Student: The target is a YlxR family protein: MVSPNRSRKGSARAQPVRTCIGCRDRVTPSELIRIVAVVSGSAVTAVPDPRRSAPGRGAHLHPSLACLELAVRRKAFTRALRVEGQIELAAVKAYLGDPEGSLTSPPDQVSSTTTSPPGGAHR

The starting nanobody, numbered sequentially along its chain, is: QVQLQESGGGLVQAGGSLRLSCAASRSLSSIDEMNWYRQPPGMQRELVATIFNDGNIIYADSVKGRFTISRDRARNTVYLQMNSLKPEDTGVYYCNAAIEVGPDYDFDQYWGQGTQVTVSS

A model of the two together, with the target as the first chain:
């Protein structure tokens, strides 16, 4: 009878999923952008976190205007991020228009080889 | 698990009214959101109205002032009163229950089979 059950413990449920706060589909995290709240005084801003590195509670959204509009209609940002009041979405809207150029990092190197390390060029 | 059964759909002339009902197999107090969606012919399903467990309510802009969501906790039933109906309100109306699982804005969702609403000119 069985006994070395190591494979069964580690493999069966290895796929993480996340829920889009707009459409509420459960999908792999790679299909979604992570969004966090930044509170400054009384202002609350939703900020994209494409590297998934920001601390704290996150919300996940398909990078589409359709899902953004659903999330706004459901008031899902404030609920998912556990914040109150008006939440500013300009950074999220900007990210949806230019996913690489949003607030994800400071300006990269601007040397003549900036964008062409042997791998990594980017737009 | 939540089973949902819609009723109250039918054919109605423009300007008329209908009331949809959605009976749940589980206490409404254990459900975080009850939603009405609709799917117009040839279009994607769209959210129409939400009633939250705490009593807050949200409507789609296209139905504000004409539709009213309400609930009867004793009968485990949610209603959608639809007044001043227009041909563009035609579609299959679905009841949806959402139950948050865990702390991270994740939901189990349950759907009824839908009820047809047809608004004739």
């Amino acid at each position: 009878m069985v006994s070395p059950n190591r494979s069964r413990k580690g493999s069966a449920r290895a796929q993480p999923v996340r829920t889009c706060i707009g459409c509420r589909d459960r999908v792999t995290p790679s299909e979604l952008i992570r969004i966090v709240a930044v509170v400054s005084g009384s202002a609350v801003t939703a900020v994209p976190d494409p590297r998934r590195s920001a601390p704290g509670r996150g919300a996940h959204l398909h990078p589409s205007l359709a899902c953004l509009e659903l999330a706004v209609r459901r008031k899902a940002f404030t609920r998912a991020l556990r914040v109150e009041g008006q939440i500013e979405l300009a950074a999220v809207k900007a990210y949806l228009g230019d996913p690489e150029g949003s607030l994800t990092s400071p300006p990269d190197q601007v040397s003549s080889t900036t964008t062409s390390p042997p791998g990594g060029a980017h737009r | 698990q939540v089973q949902l059964q819609e009723s109250g759909g039918g054919l109605v002339q423009a300007g008329g009214s209908l009331r949809l009902s959605c009976a749940a197999s589980r206490s409404l107090s254990s459900i975080d959101e009850m939603n009405w969606y609709r799917q117009p012919p040839g279009m994607q399903r769209e959210l129409v109205a939400t009633i939250f467990n705490d009593g807050n309510i949200i409507y789609a802009d296209s139905v504000k002032g004409r539709f009213t969501i309400s609930r009867d906790r004793a009968r485990n039933t949610v209603y959608l009163q639809m007044n001043s109906l227009k041909p563009e309100d035609t579609g299959v109306y679905y009841c949806n229950a959402a139950i948050e699982v865990g702390p991270d804005y994740d939901f189990d969702q349950y759907w009824g089979q839908g009820t047809q609403v047809t608004v004739s000119s």

Tutor: Every structure and binding outcome here is computed from a prediction of the interface, not measured.

Student: What does the first step, Y105W, do to the binder's affinity?

Tutor: It lowers predicted affinity sharply. In the binder's CDR3 loop, Y105 rests against target I21, R79 and A80 and hydrogen bonds to R24. Tryptophan is larger and lacks the hydroxyl, but the variant cannot be placed reliably, so the cause is uncertain.

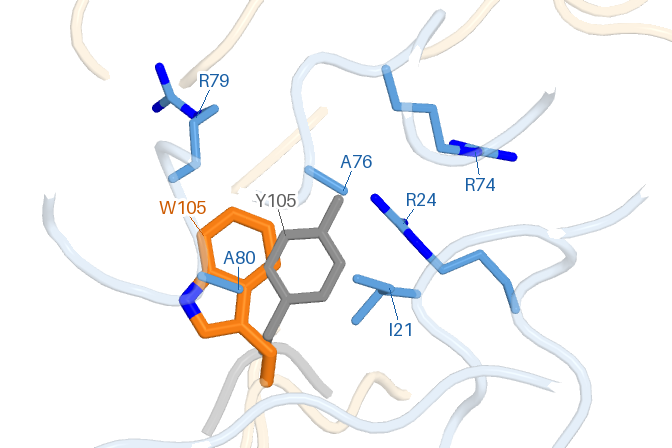
Y105W, with the old side chain gray, the new one orange, and target residues including I21, R24 and R79 blue. Here and below, any dashes link polar atoms that lie close in one sampled model; some don't hold up in repeat predictions, and the text doesn't count them.

Student: Is binding worse or better with D106G?

Tutor: Far worse, as modelled. D106 in CDR3 touches and hydrogen bonds to target T19, which glycine only grazes, and binder Y105 loses contact with target R79. Removing the side chain probably costs an anchor and loosens the loop.

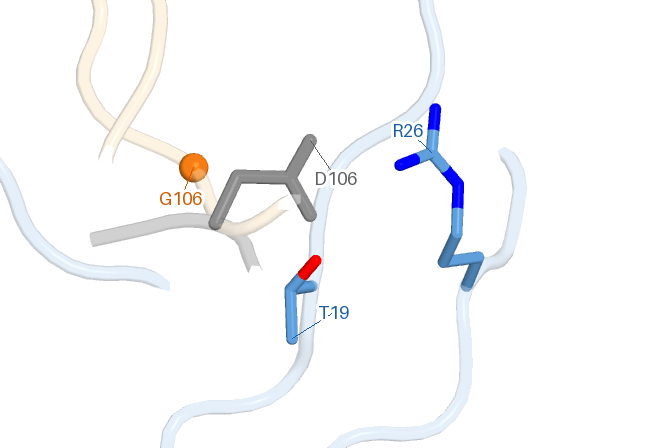
D106G beside target T19 and R26.

Student: Is F52D a gain-of-affinity change?

Tutor: No, predicted affinity falls steeply. F52 in CDR2 lies against target R79, while aspartate finds no lasting partner. Binder E33 gains a salt bridge to target R74, but that apparently cannot replace a ring resting on arginine.

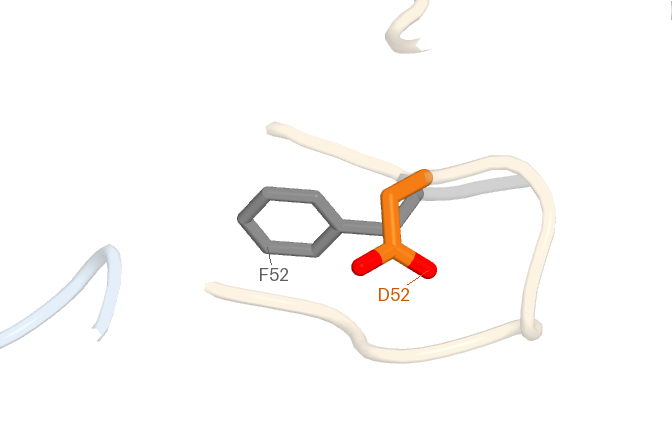
F52D, with the old binder laid onto the new pose and no target residue close enough to draw.

Student: Does I31H strengthen the binder's hold?

Tutor: No, predicted binding gets weaker. Neither residue at this CDR1 position keeps in touch with the target, so the contacts don't explain the loss.

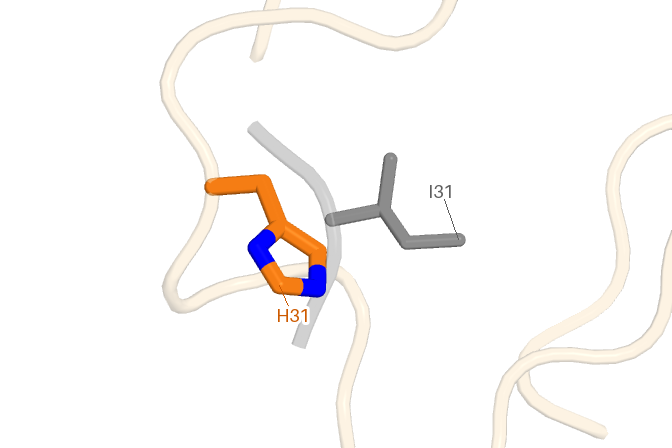
I31H, with no target residue near enough to show.

Student: Is F52D+Q109R worse at binding than the parent, still our starting design?

Tutor: Yes, it is predicted to be far worse. The changes remove the ring against target R79 and the CDR3 glutamine that hydrogen bonds to target R24's backbone. Arginine might be repelled here, but there is no dependable pose, and F52D is already harmful alone.

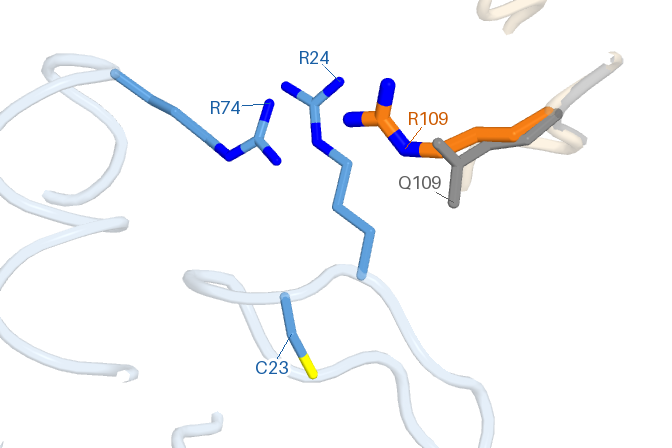
Q109R near target C23, R24 and R74, with the variant laid onto the parent's pose.

Student: What does N56E do to affinity?

Tutor: It raises predicted affinity. N56 in CDR2 has no stable contact, whereas glutamate lies against target K75 and forms salt bridges with K75 and R79. Its extra reach and negative charge seem to suit this basic patch. This variant becomes the parent.

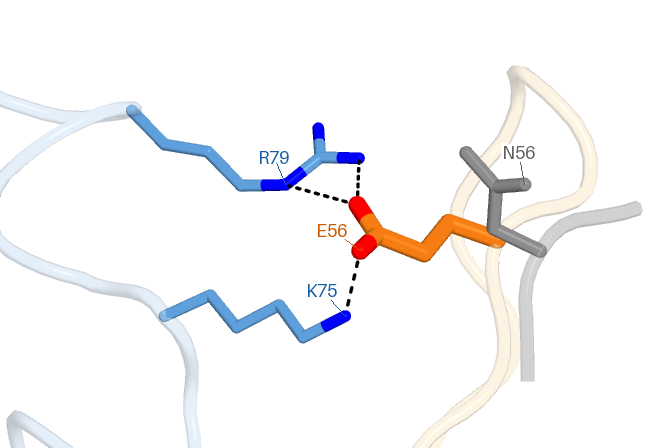
N56E beside target K75 and R79.

Student: Is binding worse or better with E33D+F107L?

Tutor: Better, by prediction. In CDR1, D33 keeps the salt bridge to target R24. In CDR3, L107 retains phenylalanine's contacts with target T19 and R24, adding packing against T19 and a backbone hydrogen bond to R26. Neighboring loop contacts both form and break. Neither change can take sole credit, and both carry forward.

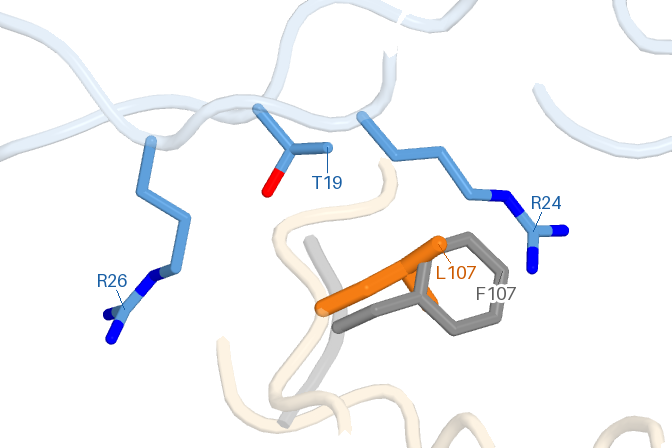
F107L among target T19, R24 and R26.

Student: Is A98G a gain-of-affinity change?

Tutor: No, it reduces computed affinity. Both residues at this CDR3 position only brush target R24. However, binder Y37, D104 and L107 lose interactions with target R74, H60 and R24, respectively. Other contacts form, but glycine may leave the loop less well supported.

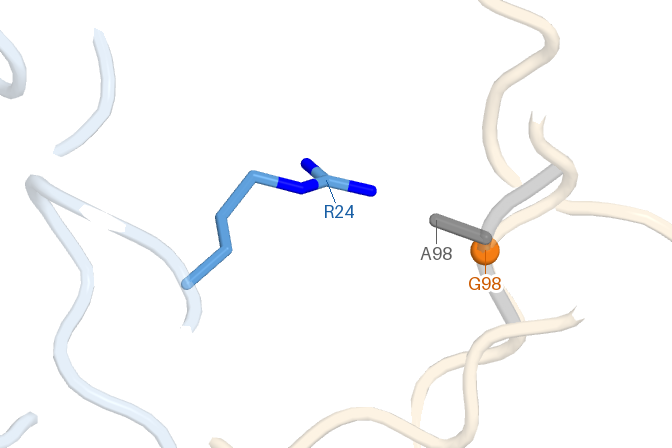
A98G near target R24.

Student: Does L107I strengthen the hold on the target?

Tutor: No, modelled binding weakens. Isoleucine keeps leucine's packing against target T19 and R24 and its backbone hydrogen bonds, and the loop even gains contacts. The contacts therefore offer no clear explanation.

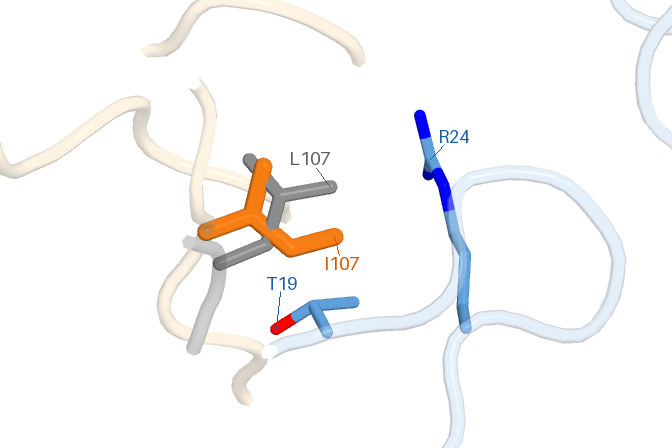
L107I beside target T19 and R24.

Student: Is D104M worse at binding than the parent?

Tutor: Yes, it is predicted to be worse. D104 in CDR3 forms a salt bridge with target R34, hydrogen bonds to G58's backbone and sits against G58 and H60. Methionine trades all that for contact with target R18. Gains elsewhere apparently don't make up for the lost carboxylate.

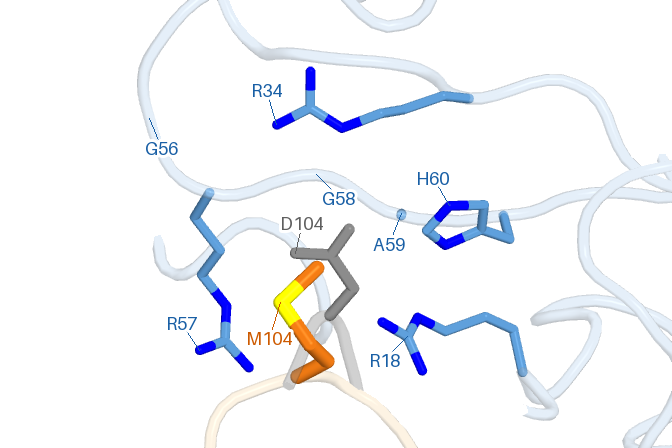
D104M with target residues including R18, R34, G58 and H60.

Student: What does D33E+F52H+Y105W do to affinity?

Tutor: It raises predicted affinity, giving a new parent. Binder E33 now bridges to target R74 as well as R24. H52 keeps a ring against target R79 and adds a hydrogen bond. Where Y105 touches target R79 and A80, W105 nestles among T19, I21, R24, A59 and A80 and pairs backbones with G58. Binder D106 switches its salt bridge from target R26 to R18, and bridges to target K75 and R82 disappear. Since Y105W alone hurts the starting design, its effect probably depends on its surroundings, and no single change earns the credit.

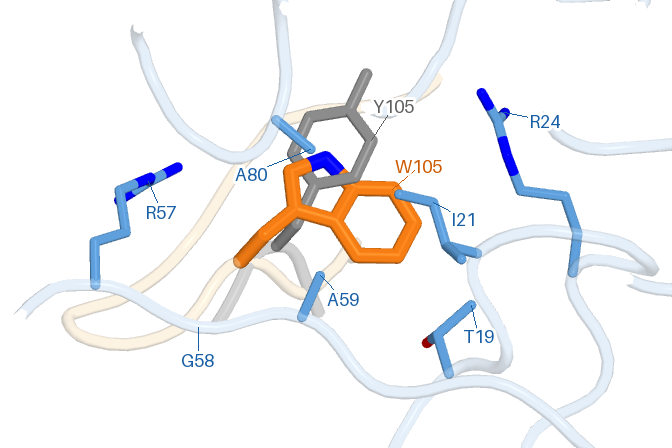
Y105W among target residues including T19, I21, R24, G58 and A80.

Student: Is binding worse or better with D106F?

Tutor: Far worse in the prediction. Aspartate makes a salt bridge with target R18 and hydrogen bonds to T19's side chain and backbone, while phenylalanine merely leans on V17 and R18. Together with D106G, this suggests the position needs polar bonds that bulk cannot replace.

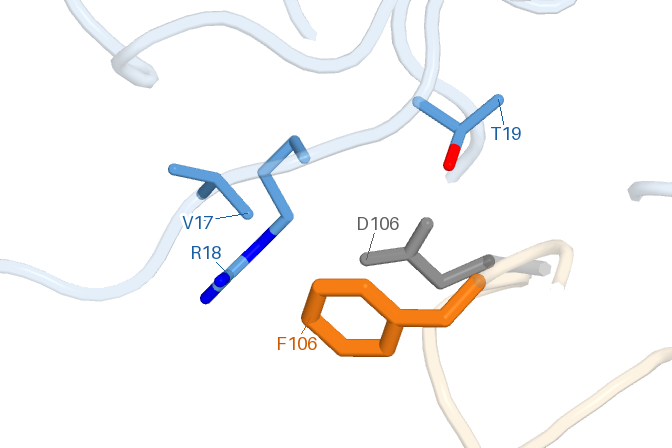
D106F beside target V17, R18 and T19.

Student: Does T50I+H52Y+Q109L bring a gain in affinity?

Tutor: No, expected affinity drops greatly. In CDR2, I50 presses on target R74, which threonine only skims, and Y52 shifts its hydrogen bond from target R79 to R74's backbone. Binder L109 and W105 lose hydrogen bonds to the target backbone at R24 and G58. Those losses may matter most, but the changes aren't tested separately.

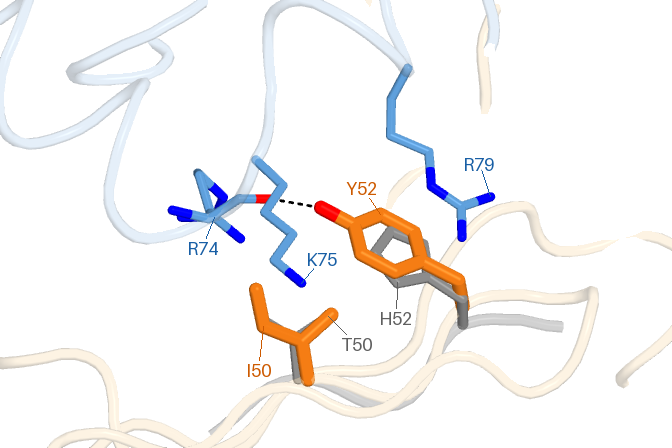
H52Y and T50I near target R74, K75 and R79.

Student: Does T50S+L107F strengthen the binder's hold?

Tutor: No, predicted binding gets much weaker. Serine gives up threonine's faint contact with target R74. F107 still touches target R24 and adds a backbone hydrogen bond to R26, but binder W105 loses its packing against target T19 and R24. The ring may disturb the loop's fit, though serine could contribute too.

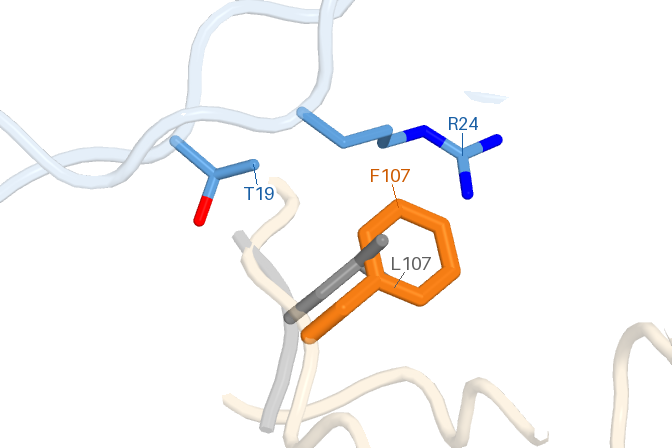
L107F beside target T19 and R24.

Student: Is D108N worse at binding than the parent?

Tutor: No, they are predicted to be comparable, and the parent stays. D108 in CDR3 hardly reaches target R26 in this parent, and asparagine has no regular partner, so there seems little to lose.

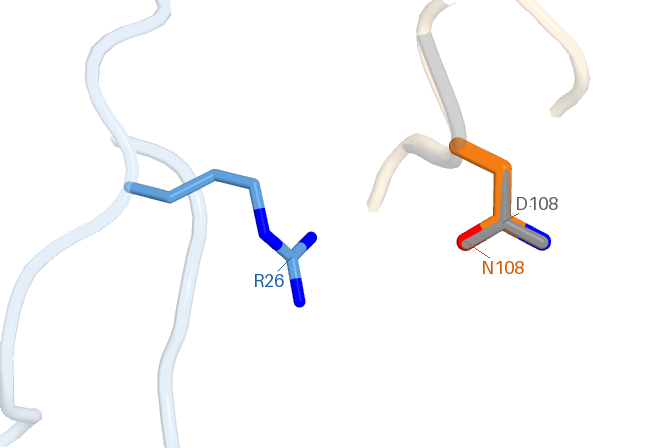
D108N near target R26.

Student: What does D54Y+D104Y+Q109W do to affinity?

Tutor: It lowers computed affinity severely. In the parent, D54 in CDR2 and D104 form salt bridges with target R79 and R34, and Q109 bonds to target R24's backbone. Bulky rings plausibly disrupt these links, but this step yields no trustworthy pose to show how.

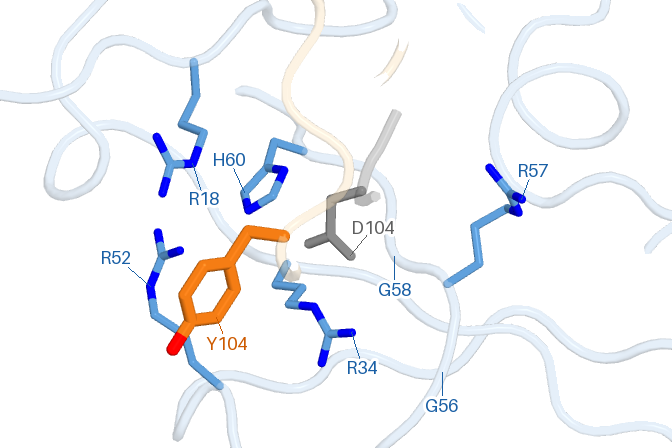
D104Y with target residues including R18, R34, G58 and H60.

Student: Is binding worse or better with L107Y?

Tutor: Much worse, as predicted. Tyrosine keeps leucine's contact with target R24 and adds a backbone hydrogen bond to R26, so the contacts don't account for the drop. The variants at this position together suggest that leucine's shape fits better than a ring or isoleucine's branching.

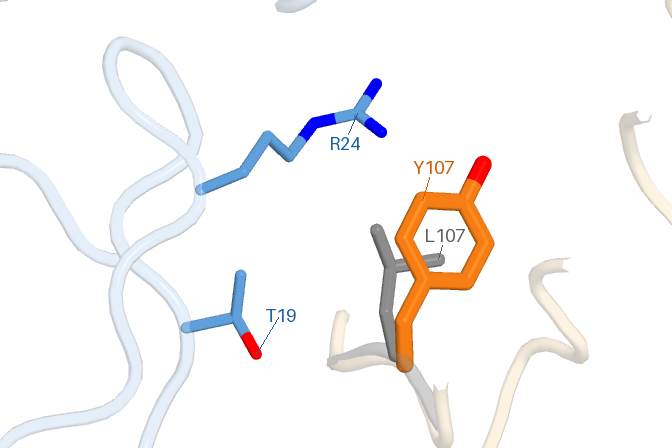
L107Y beside target T19 and R24.

Student: Which design comes out best overall?

Tutor: The one carrying F52H+N56E+Y105W+F107L, with position 33 back at glutamate. Its predicted binding is far better than the starting design's, and its interface is modelled with confidence: QVQLQESGGGLVQAGGSLRLSCAASRSLSSIDEMNWYRQPPGMQRELVATIHNDGEIIYADSVKGRFTISRDRARNTVYLQMNSLKPEDTGVYYCNAAIEVGPDWDLDQYWGQGTQVTVSS

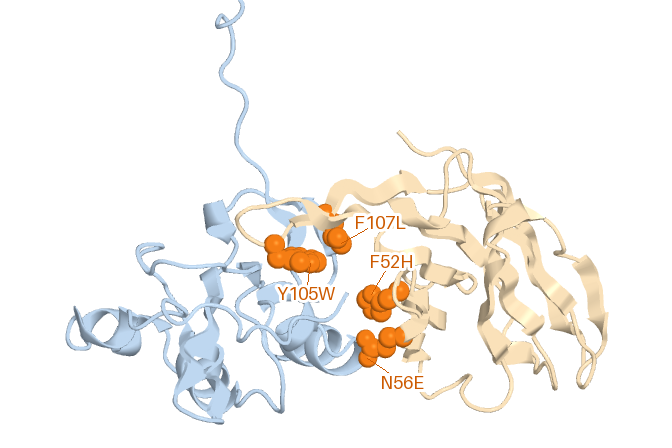
The whole final complex, with the target pale blue, the binder pale orange and side chains that differ from the start as orange spheres.

Student: So what does this target want from a binder?

Tutor: The predictions favor well-placed acidic side chains against its arginine-rich surface. Binder E33 pairs with target R24 and R74, binder D54 and E56 with target R79, and binder E100 with target R57. The aspartates at 104 and 106 combine salt bridges to target R34 and R18 with hydrogen bonds, and every replacement tried there fares worse. Charge alone seems insufficient, since binder D108 is dispensable and position 52 prefers a ring, histidine in the best design, to aspartate.

For packing, they favor binder L107 against target R24, and W105 in the patch around target I21 and A80, though only alongside its companion changes. Binder Y37 and L47 in the framework and I58 in CDR2 meet target R74, while binder P103 and Q109 hydrogen bond to target R57 and R24.

They argue against glycine at binder positions 98 and 106, histidine at 31, isoleucine or aromatic rings at 107, and hydrophobic side chains in place of the anchoring aspartates.